# Designing a minibinder for an oomycete SPX domain

The target is an SPX domain-containing protein from Oomycota.

Target sequence: MKFGKVLQQSIELSSTDWEHSWVNYKQLKRIIKDCAHVSKHDKLKKEKLEANKLQNGNNDTIRQSPDELNFFRTVRAEMAKITQLFMKEQSRYGVSVAEIDAEFKLVQAELDTNQATKTSIMGGCVSLFKEMLLLENFALINYCGISKVD

Starting minibinder: METKEDVFEEIRELMRKLWNAAEGTVRFLMDFISRYPEFFGEEIQKLVEKLEEAVNEGDLEEYLEVFSEIIEELKKL

Predicted structure:
Amino acid sequence: MKFGKVLQQSIELSSTDWEHSWVNYKQLKRIIKDCAHVSKHDKLKKEKLEANKLQNGNNDTIRQSPDELNFFRTVRAEMAKITQLFMKEQSRYGVSVAEIDAEFKLVQAELDTNQATKTSIMGGCVSLFKEMLLLENFALINYCGISKVD
Amino acid sequence: METKEDVFEEIRELMRKLWNAAEGTVRFLMDFISRYPEFFGEEIQKLVEKLEEAVNEGDLEEYLEVFSEIIEELKKL
């Protein structure tokens, strides 16, 4: 299955709060192609530079493409946003799990257990599991998209 | 002055953090479903174990296949 199809399916299944955090795969794919072209050129320069060794301190800066550096700064910014979103959502799910655990323990302790209440707890539990699973998928899909830049 | 190599190193650190968090989340998912066996069936437990194995091995193709199977099983609940 193509990565772009998997990404689109994951976005459709996931919370709308994450819409702006998903990796823009088409943009990354285009930039990867552009970087591969530049990287071949830079690789040839590096092989020649290794033969000569040691230049003044500005040579590394001069040989880096400004567009390539700005691309990687953009990737870094997107990774930081993804990581912050993940940590925030994980913390929020921890609170939600504790709330469900407490409610479930009360239902287990009561003699007069309402079937509607038990069904509601089950629905909340399954929904929370799905949300945590989608967060896991969000992390790995974005990791996969970023690793393809490499 | 920031170089491409400086930015690469930070990206690798963020990727490592994200991967480690993803591994931890799978373990958390397994612990979560084990607390509520009456809500989750044996099939979902087996699939989450496969998901953990795929993540630990870095087998992203297997991960995506297993993930899709879990979603289908959840629709039955």

All structures and binding changes here are computed from predicted interfaces, not measured.

## The binder's N-terminal end

The first step, E2L/I11L/I33D/R35N, decreases predicted affinity. Binder Glu2 had formed salt bridges with target Arg73 and Arg76, and binder Arg35 with target Asp101; uncharged replacements cannot do so. Binder Ile11 had rested against target Phe72, Val75 and Arg76, and binder Ile33 against target Phe129. None of the new residues keeps a stable contact, so any could contribute.

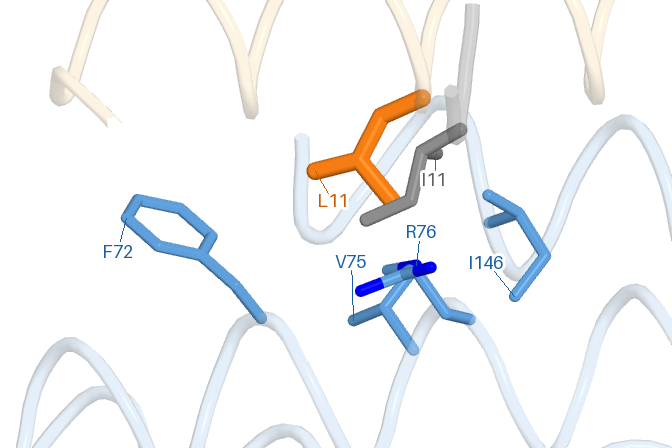
I11L beside target Phe72, Val75, Arg76 and Ile146, with the old side chain gray, the new one orange and target residues blue. Throughout, dashed lines are the polar contacts of just the one model drawn; the text goes by what most predictions agree on, which may be fewer bonds.

With E2A/I71Y, the design underperforms badly in silico. No reliable binding arrangement emerges, so the new contacts are unknown. Alanine removes binder Glu2's charge, while tyrosine adds bulk in helix 3, where Ile71 only grazed target Leu133.

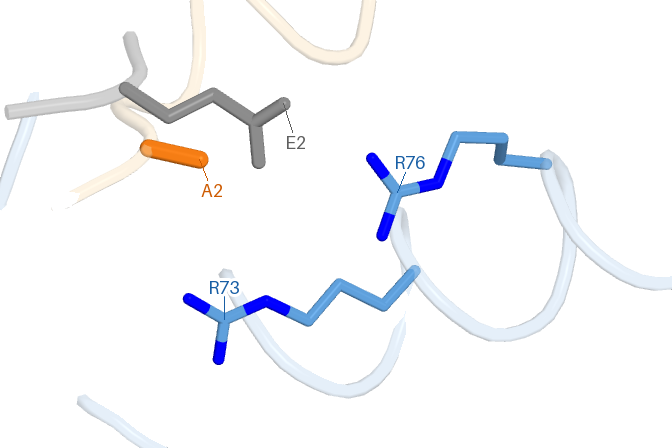
E2A with target Arg73 and Arg76.

E2R/F8L/I71V/L77N makes a much poorer predicted binder. Binder Arg2 puts positive charge near target Arg76, probably turning attraction into repulsion. Binder Leu8 preserves the contact with target Phe72, and binder Val71 reaches target Gln9 and Leu13, but binder Asn77 loses leucine's contact with target Val126. The starting sequence remains the working design.

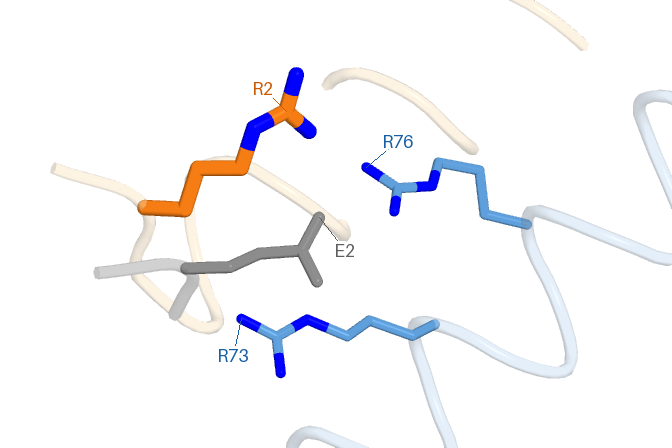
E2R with target Arg73 and Arg76.

## The middle of helix 1 and the face of helix 3

Under T3S/M15F/E38L/L74F, the modelled interface deteriorates sharply. Binder positions 3 and 38 were peripheral. Binder Phe15 keeps methionine's contacts with target Met79, Tyr143 and Ile146 but loses Ser147, while binder Phe74 stays on target Phe129 and trades Lys130 for Val126. Binder Leu18 and Phe32 also lose contacts, suggesting that the rigid rings disturb the wider fit.

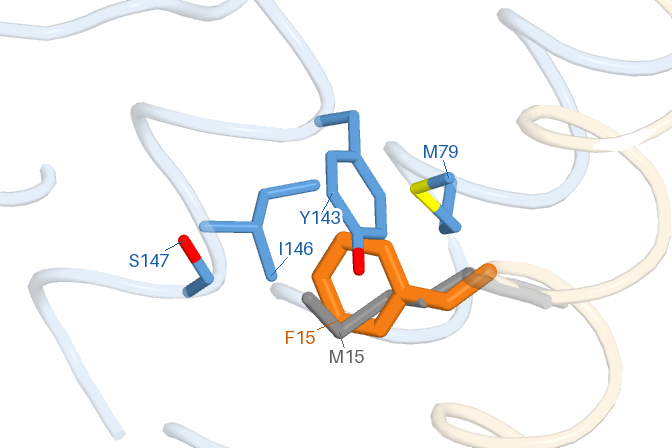
M15F among target Met79, Tyr143, Ile146 and Ser147.

Next comes K17E/T25N, and predicted affinity increases greatly. Binder Thr25 simply lay against target Glu136. Asn25 hydrogen-bonds to that residue and to the backbone of target Met132, and also touches target Phe86. Its amide can donate hydrogen bonds to both kinds of oxygen, a plausible source of the gain. Binder Glu17 only brushes target Thr83 and Met87, although its share cannot be separated. This becomes the working design.

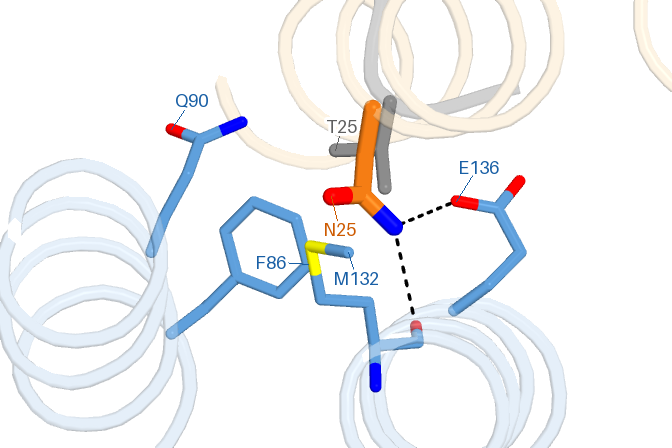
T25N with target Phe86, Gln90, Met132 and Glu136.

The L14D/Y63Q variant is a far poorer predicted binder. Binder Asp14 still touches target Met79, as leucine did. Binder Tyr63, however, had hydrogen-bonded to both the side chain and backbone of target Asn137 while lying against Leu140. The shorter Gln63 keeps only a faint contact with target Leu140, and binder Asn25 loses its bond to the target backbone.

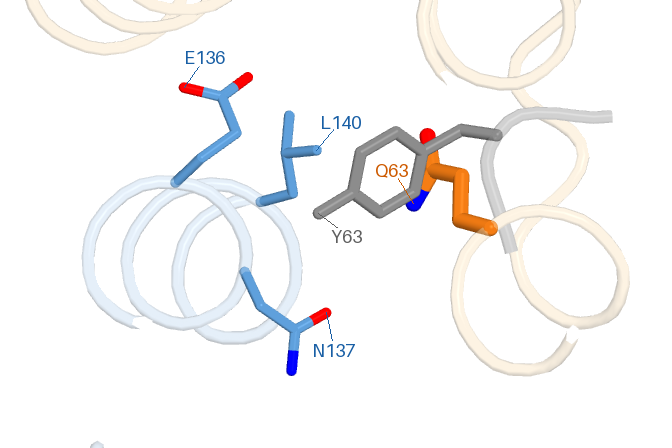
Y63Q with target Glu136, Asn137 and Leu140.

E5P/Y63Q also underperforms by a wide margin in silico. Binder position 5 has no lasting target contact before or after, though proline may distort the start of helix 1. Binder Gln63 again fails to bond with target Asn137. The repeated result suggests that tyrosine's reach and ring matter, although neither step replaces it alone.

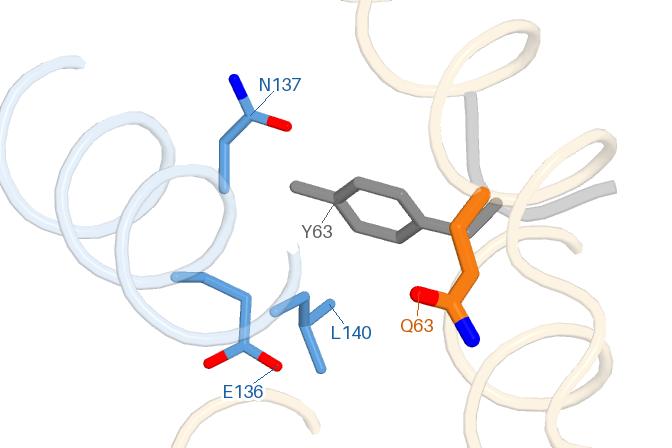
Y63Q beside target Glu136, Asn137 and Leu140.

With E17Y/A21Y/N25K/Y63S, predicted affinity decreases steeply. The complex cannot be modelled with confidence, so explanations are tentative. The replacements remove binder Asn25 and Tyr63, both hydrogen-bond partners, and put a large ring where binder Ala21 sat close against target Phe86 and Met87. The K17E/T25N sequence remains the working design.

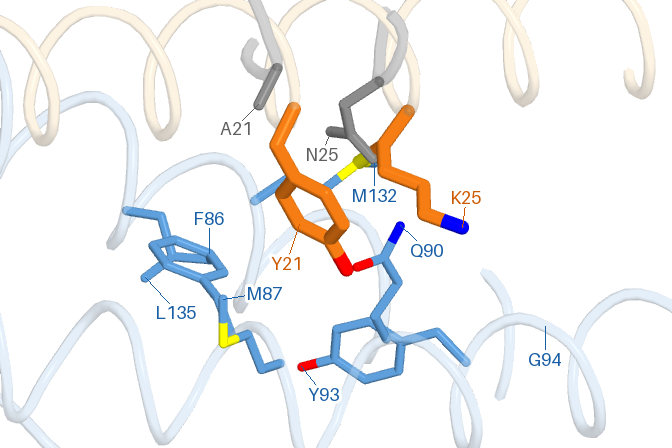
N25K and A21Y with target residues including Phe86, Met87, Gln90 and Met132.

## The surface around target Phe72 and Arg76

After V7R/L14D/V48A/L64K, the modelled interface improves. Binder Val7 had touched target Phe72, Arg73 and Arg76; the longer Arg7 keeps Phe72, reaches Leu69 and hydrogen-bonds to Gln64. Binder Asp14 retains target Met79 and now forms a salt bridge with Arg76, while binder Glu2's salt bridges disappear. Binder Ala48 gives up target Phe129, and binder Lys64 is peripheral.

The new polar contacts probably outweigh the losses. L14D also appeared in a losing pair with Y63Q, so its effect has to be read in context. All four replacements enter the working design.

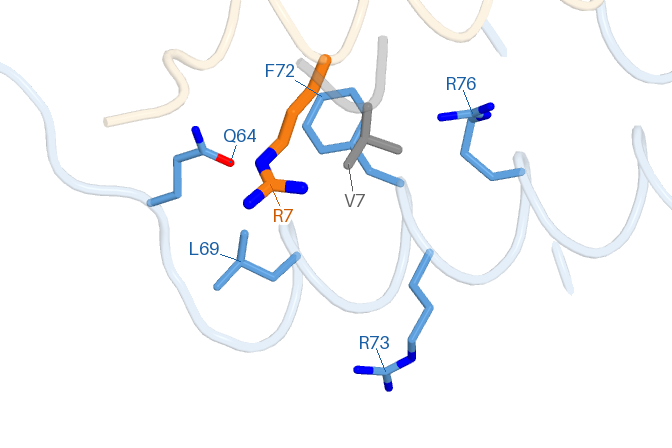
V7R with target Gln64, Leu69, Phe72, Arg73 and Arg76.

K4Y/I11K leaves predicted affinity essentially unchanged. Binder Tyr4 keeps target Phe72 but loses lysine's contact with Gln64 and salt bridge with Glu68. Binder Lys11 keeps target Val75, leaves Phe72 and Arg76, and gains a salt bridge with Asp150. The changes may offset each other, and neither is carried forward.

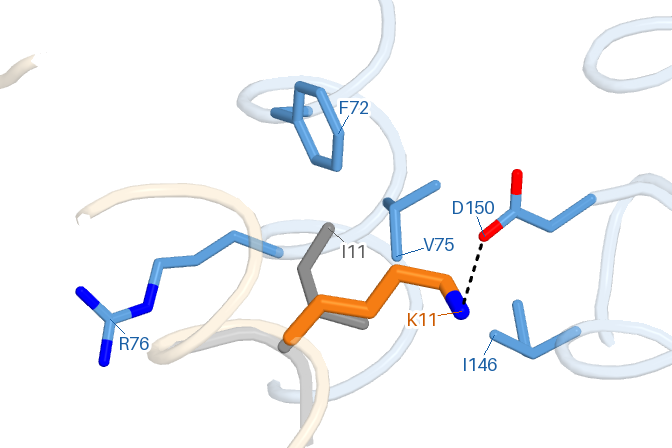
I11K with target Phe72, Val75, Arg76, Ile146 and Asp150.

## Around target Glu136 and Leu140

A22G/N25D yields a poorer predicted binder. Binder Gly22 lacks the methyl group that met target Leu140, and glycine tends to destabilize helices. Binder Asp25 still touches target Phe86 but loses the hydrogen bonds to Met132 and Glu136. Though shaped like asparagine, charged aspartate cannot donate those bonds, and it probably repels the nearby target Glu136.

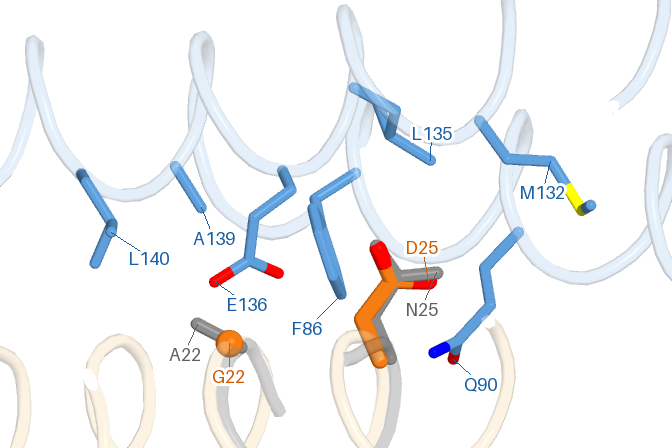
N25D and A22G with target residues including Phe86, Met132, Glu136 and Leu140.

E2M/L60M performs about as well as the working design in silico and is not retained. Binder position 2 now only skims target Gln64 with either side chain, so there is no salt bridge left to lose. Binder Met60 keeps leucine's contact with target Cys144 and adds Leu140, without evident benefit.

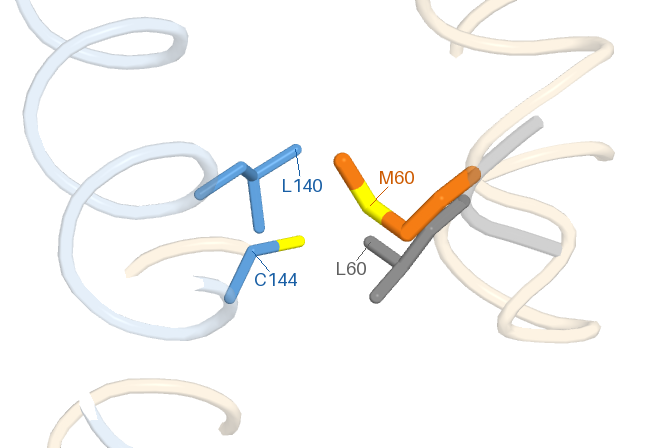
L60M with target Leu140 and Cys144.

## Charged and hydrophobic contacts along the interface

Predicted affinity decreases with E10N/L18R. Binder Asn10 loses glutamate's salt bridge with target Arg76. Binder Leu18 had nestled among target Met79, Ile82, Ala139 and Tyr143. Arg18 hydrogen-bonds to target Thr83 and the Met79 backbone but leaves Ile82 and Ala139. The new bonds apparently do not repay the lost salt bridge and nonpolar contacts.

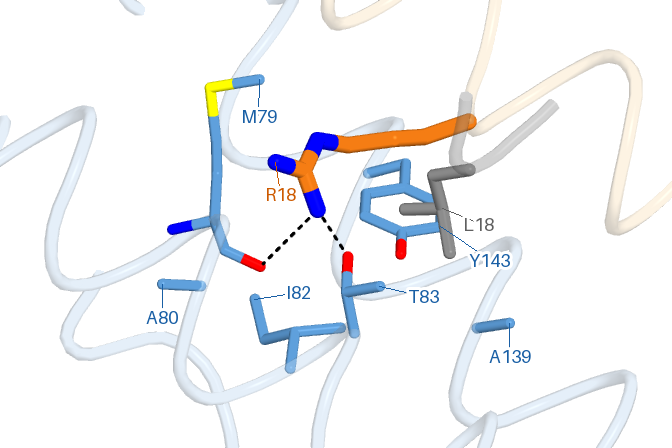
L18R among target Met79, Ala80, Ile82, Thr83, Ala139 and Tyr143.

The modelled interface deteriorates under D14L/E38S/F40V/F67Q. Binder Leu14 still touches target Arg76 and Met79 but cannot form the salt bridge, and binder position 38 was marginal. Binder Val40 keeps target Phe129 while losing Cys125 and Val126. Binder Gln67 bonds to the backbone of target Leu133 but gives up phenylalanine's packing against Leu13, Leu133 and Leu134. Reduced hydrophobic burial probably adds to the cost of the missing charge.

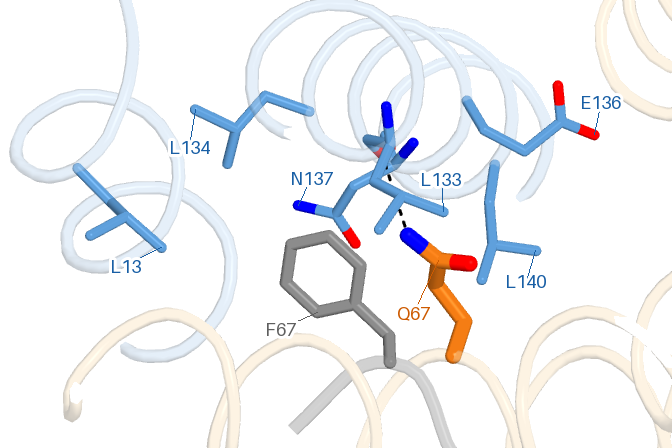
F67Q with target Leu13, Leu133, Leu134, Glu136, Asn137 and Leu140.

E10A/D14N/F28Y/L77Q is a much poorer predicted binder. Both binder acids that paired with target Arg76 are gone. Binder Tyr28 keeps target Val97 but loses Met132, and binder Gln77 moves from target Val126 to Met122. The whole binder shifts, and its Leu18 leaves target Met79, Ile82 and Tyr143, so the loss likely reflects more than local changes.

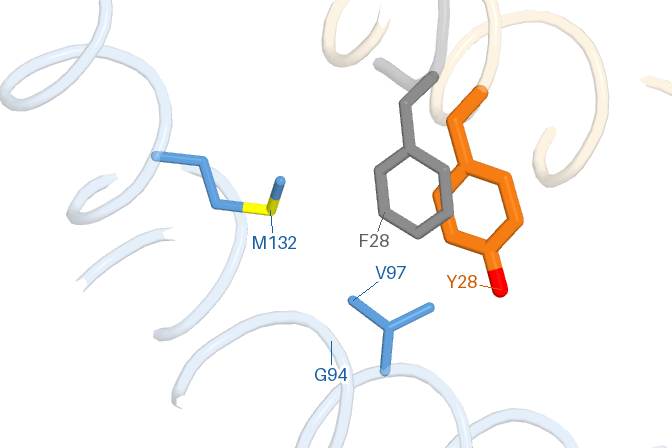
F28Y with target Gly94, Val97 and Met132.

E10W/I44V underperforms heavily in silico. Binder Trp10 lies against target Phe72 instead of pairing with Arg76, while binder Lys4 and Phe8 lose their own contacts with that ring, possibly through crowding. The shorter binder Val44 no longer reaches target Phe129. Every variant lacking binder Glu10 fares worse, consistent with a useful salt bridge, though each carries other replacements.

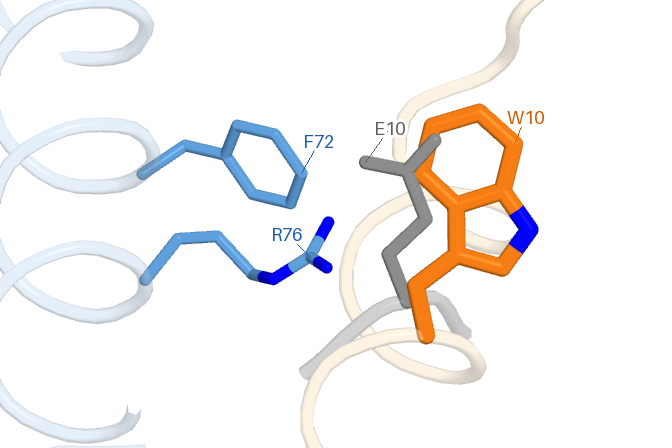
E10W with target Phe72 and Arg76.

## What this target wants from a binder

The best design combines K17E/T25N with V7R/L14D/V48A/L64K. It is a far better predicted binder than the start, and its interface is modelled with confidence.

Final sequence: METKEDRFEEIREDMRELWNAAEGNVRFLMDFISRYPEFFGEEIQKLAEKLEEAVNEGDLEEYKEVFSEIIEELKKL

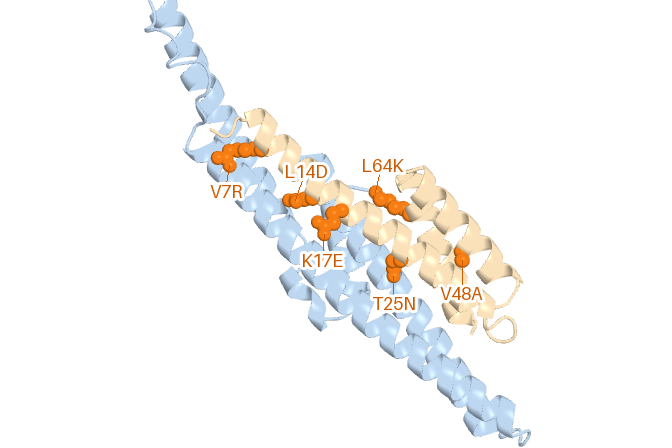
The final complex, with the target pale blue, the binder pale orange and side chains that differ from the start as orange spheres.

The predictions favor a long hydrophobic face. Binder Met15, Leu18 and Trp19 surround target Tyr143, with small Ala21 and Ala22 fitting close to target Phe86 and Leu140. Binder Phe28, Leu29, Phe32, Phe39 and Phe40 cover the target patch around Cys125, Phe129 and Met132, while binder Phe67, Ile70 and Leu74 extend the cover across target Leu133 and Phe129.

They also favor well-placed polar groups: a neutral amide at binder position 25 for target Glu136 and the Met132 backbone, tyrosine at 63 for target Asn137, and acids at 10 and 14 for target Arg76. Binder Arg7 reaches target Gln64, and binder Arg35 and Tyr36 engage target Asp101. Binder positions 2 and 60 appear tolerant in the final arrangement.

The predictions argue against like charges beside target Arg76 or Glu136, extra bulk at binder positions 10, 15 and 21, and smaller or polar replacements at 18, 40, 63 and 67. Because every step combines replacements, these preferences remain inferences.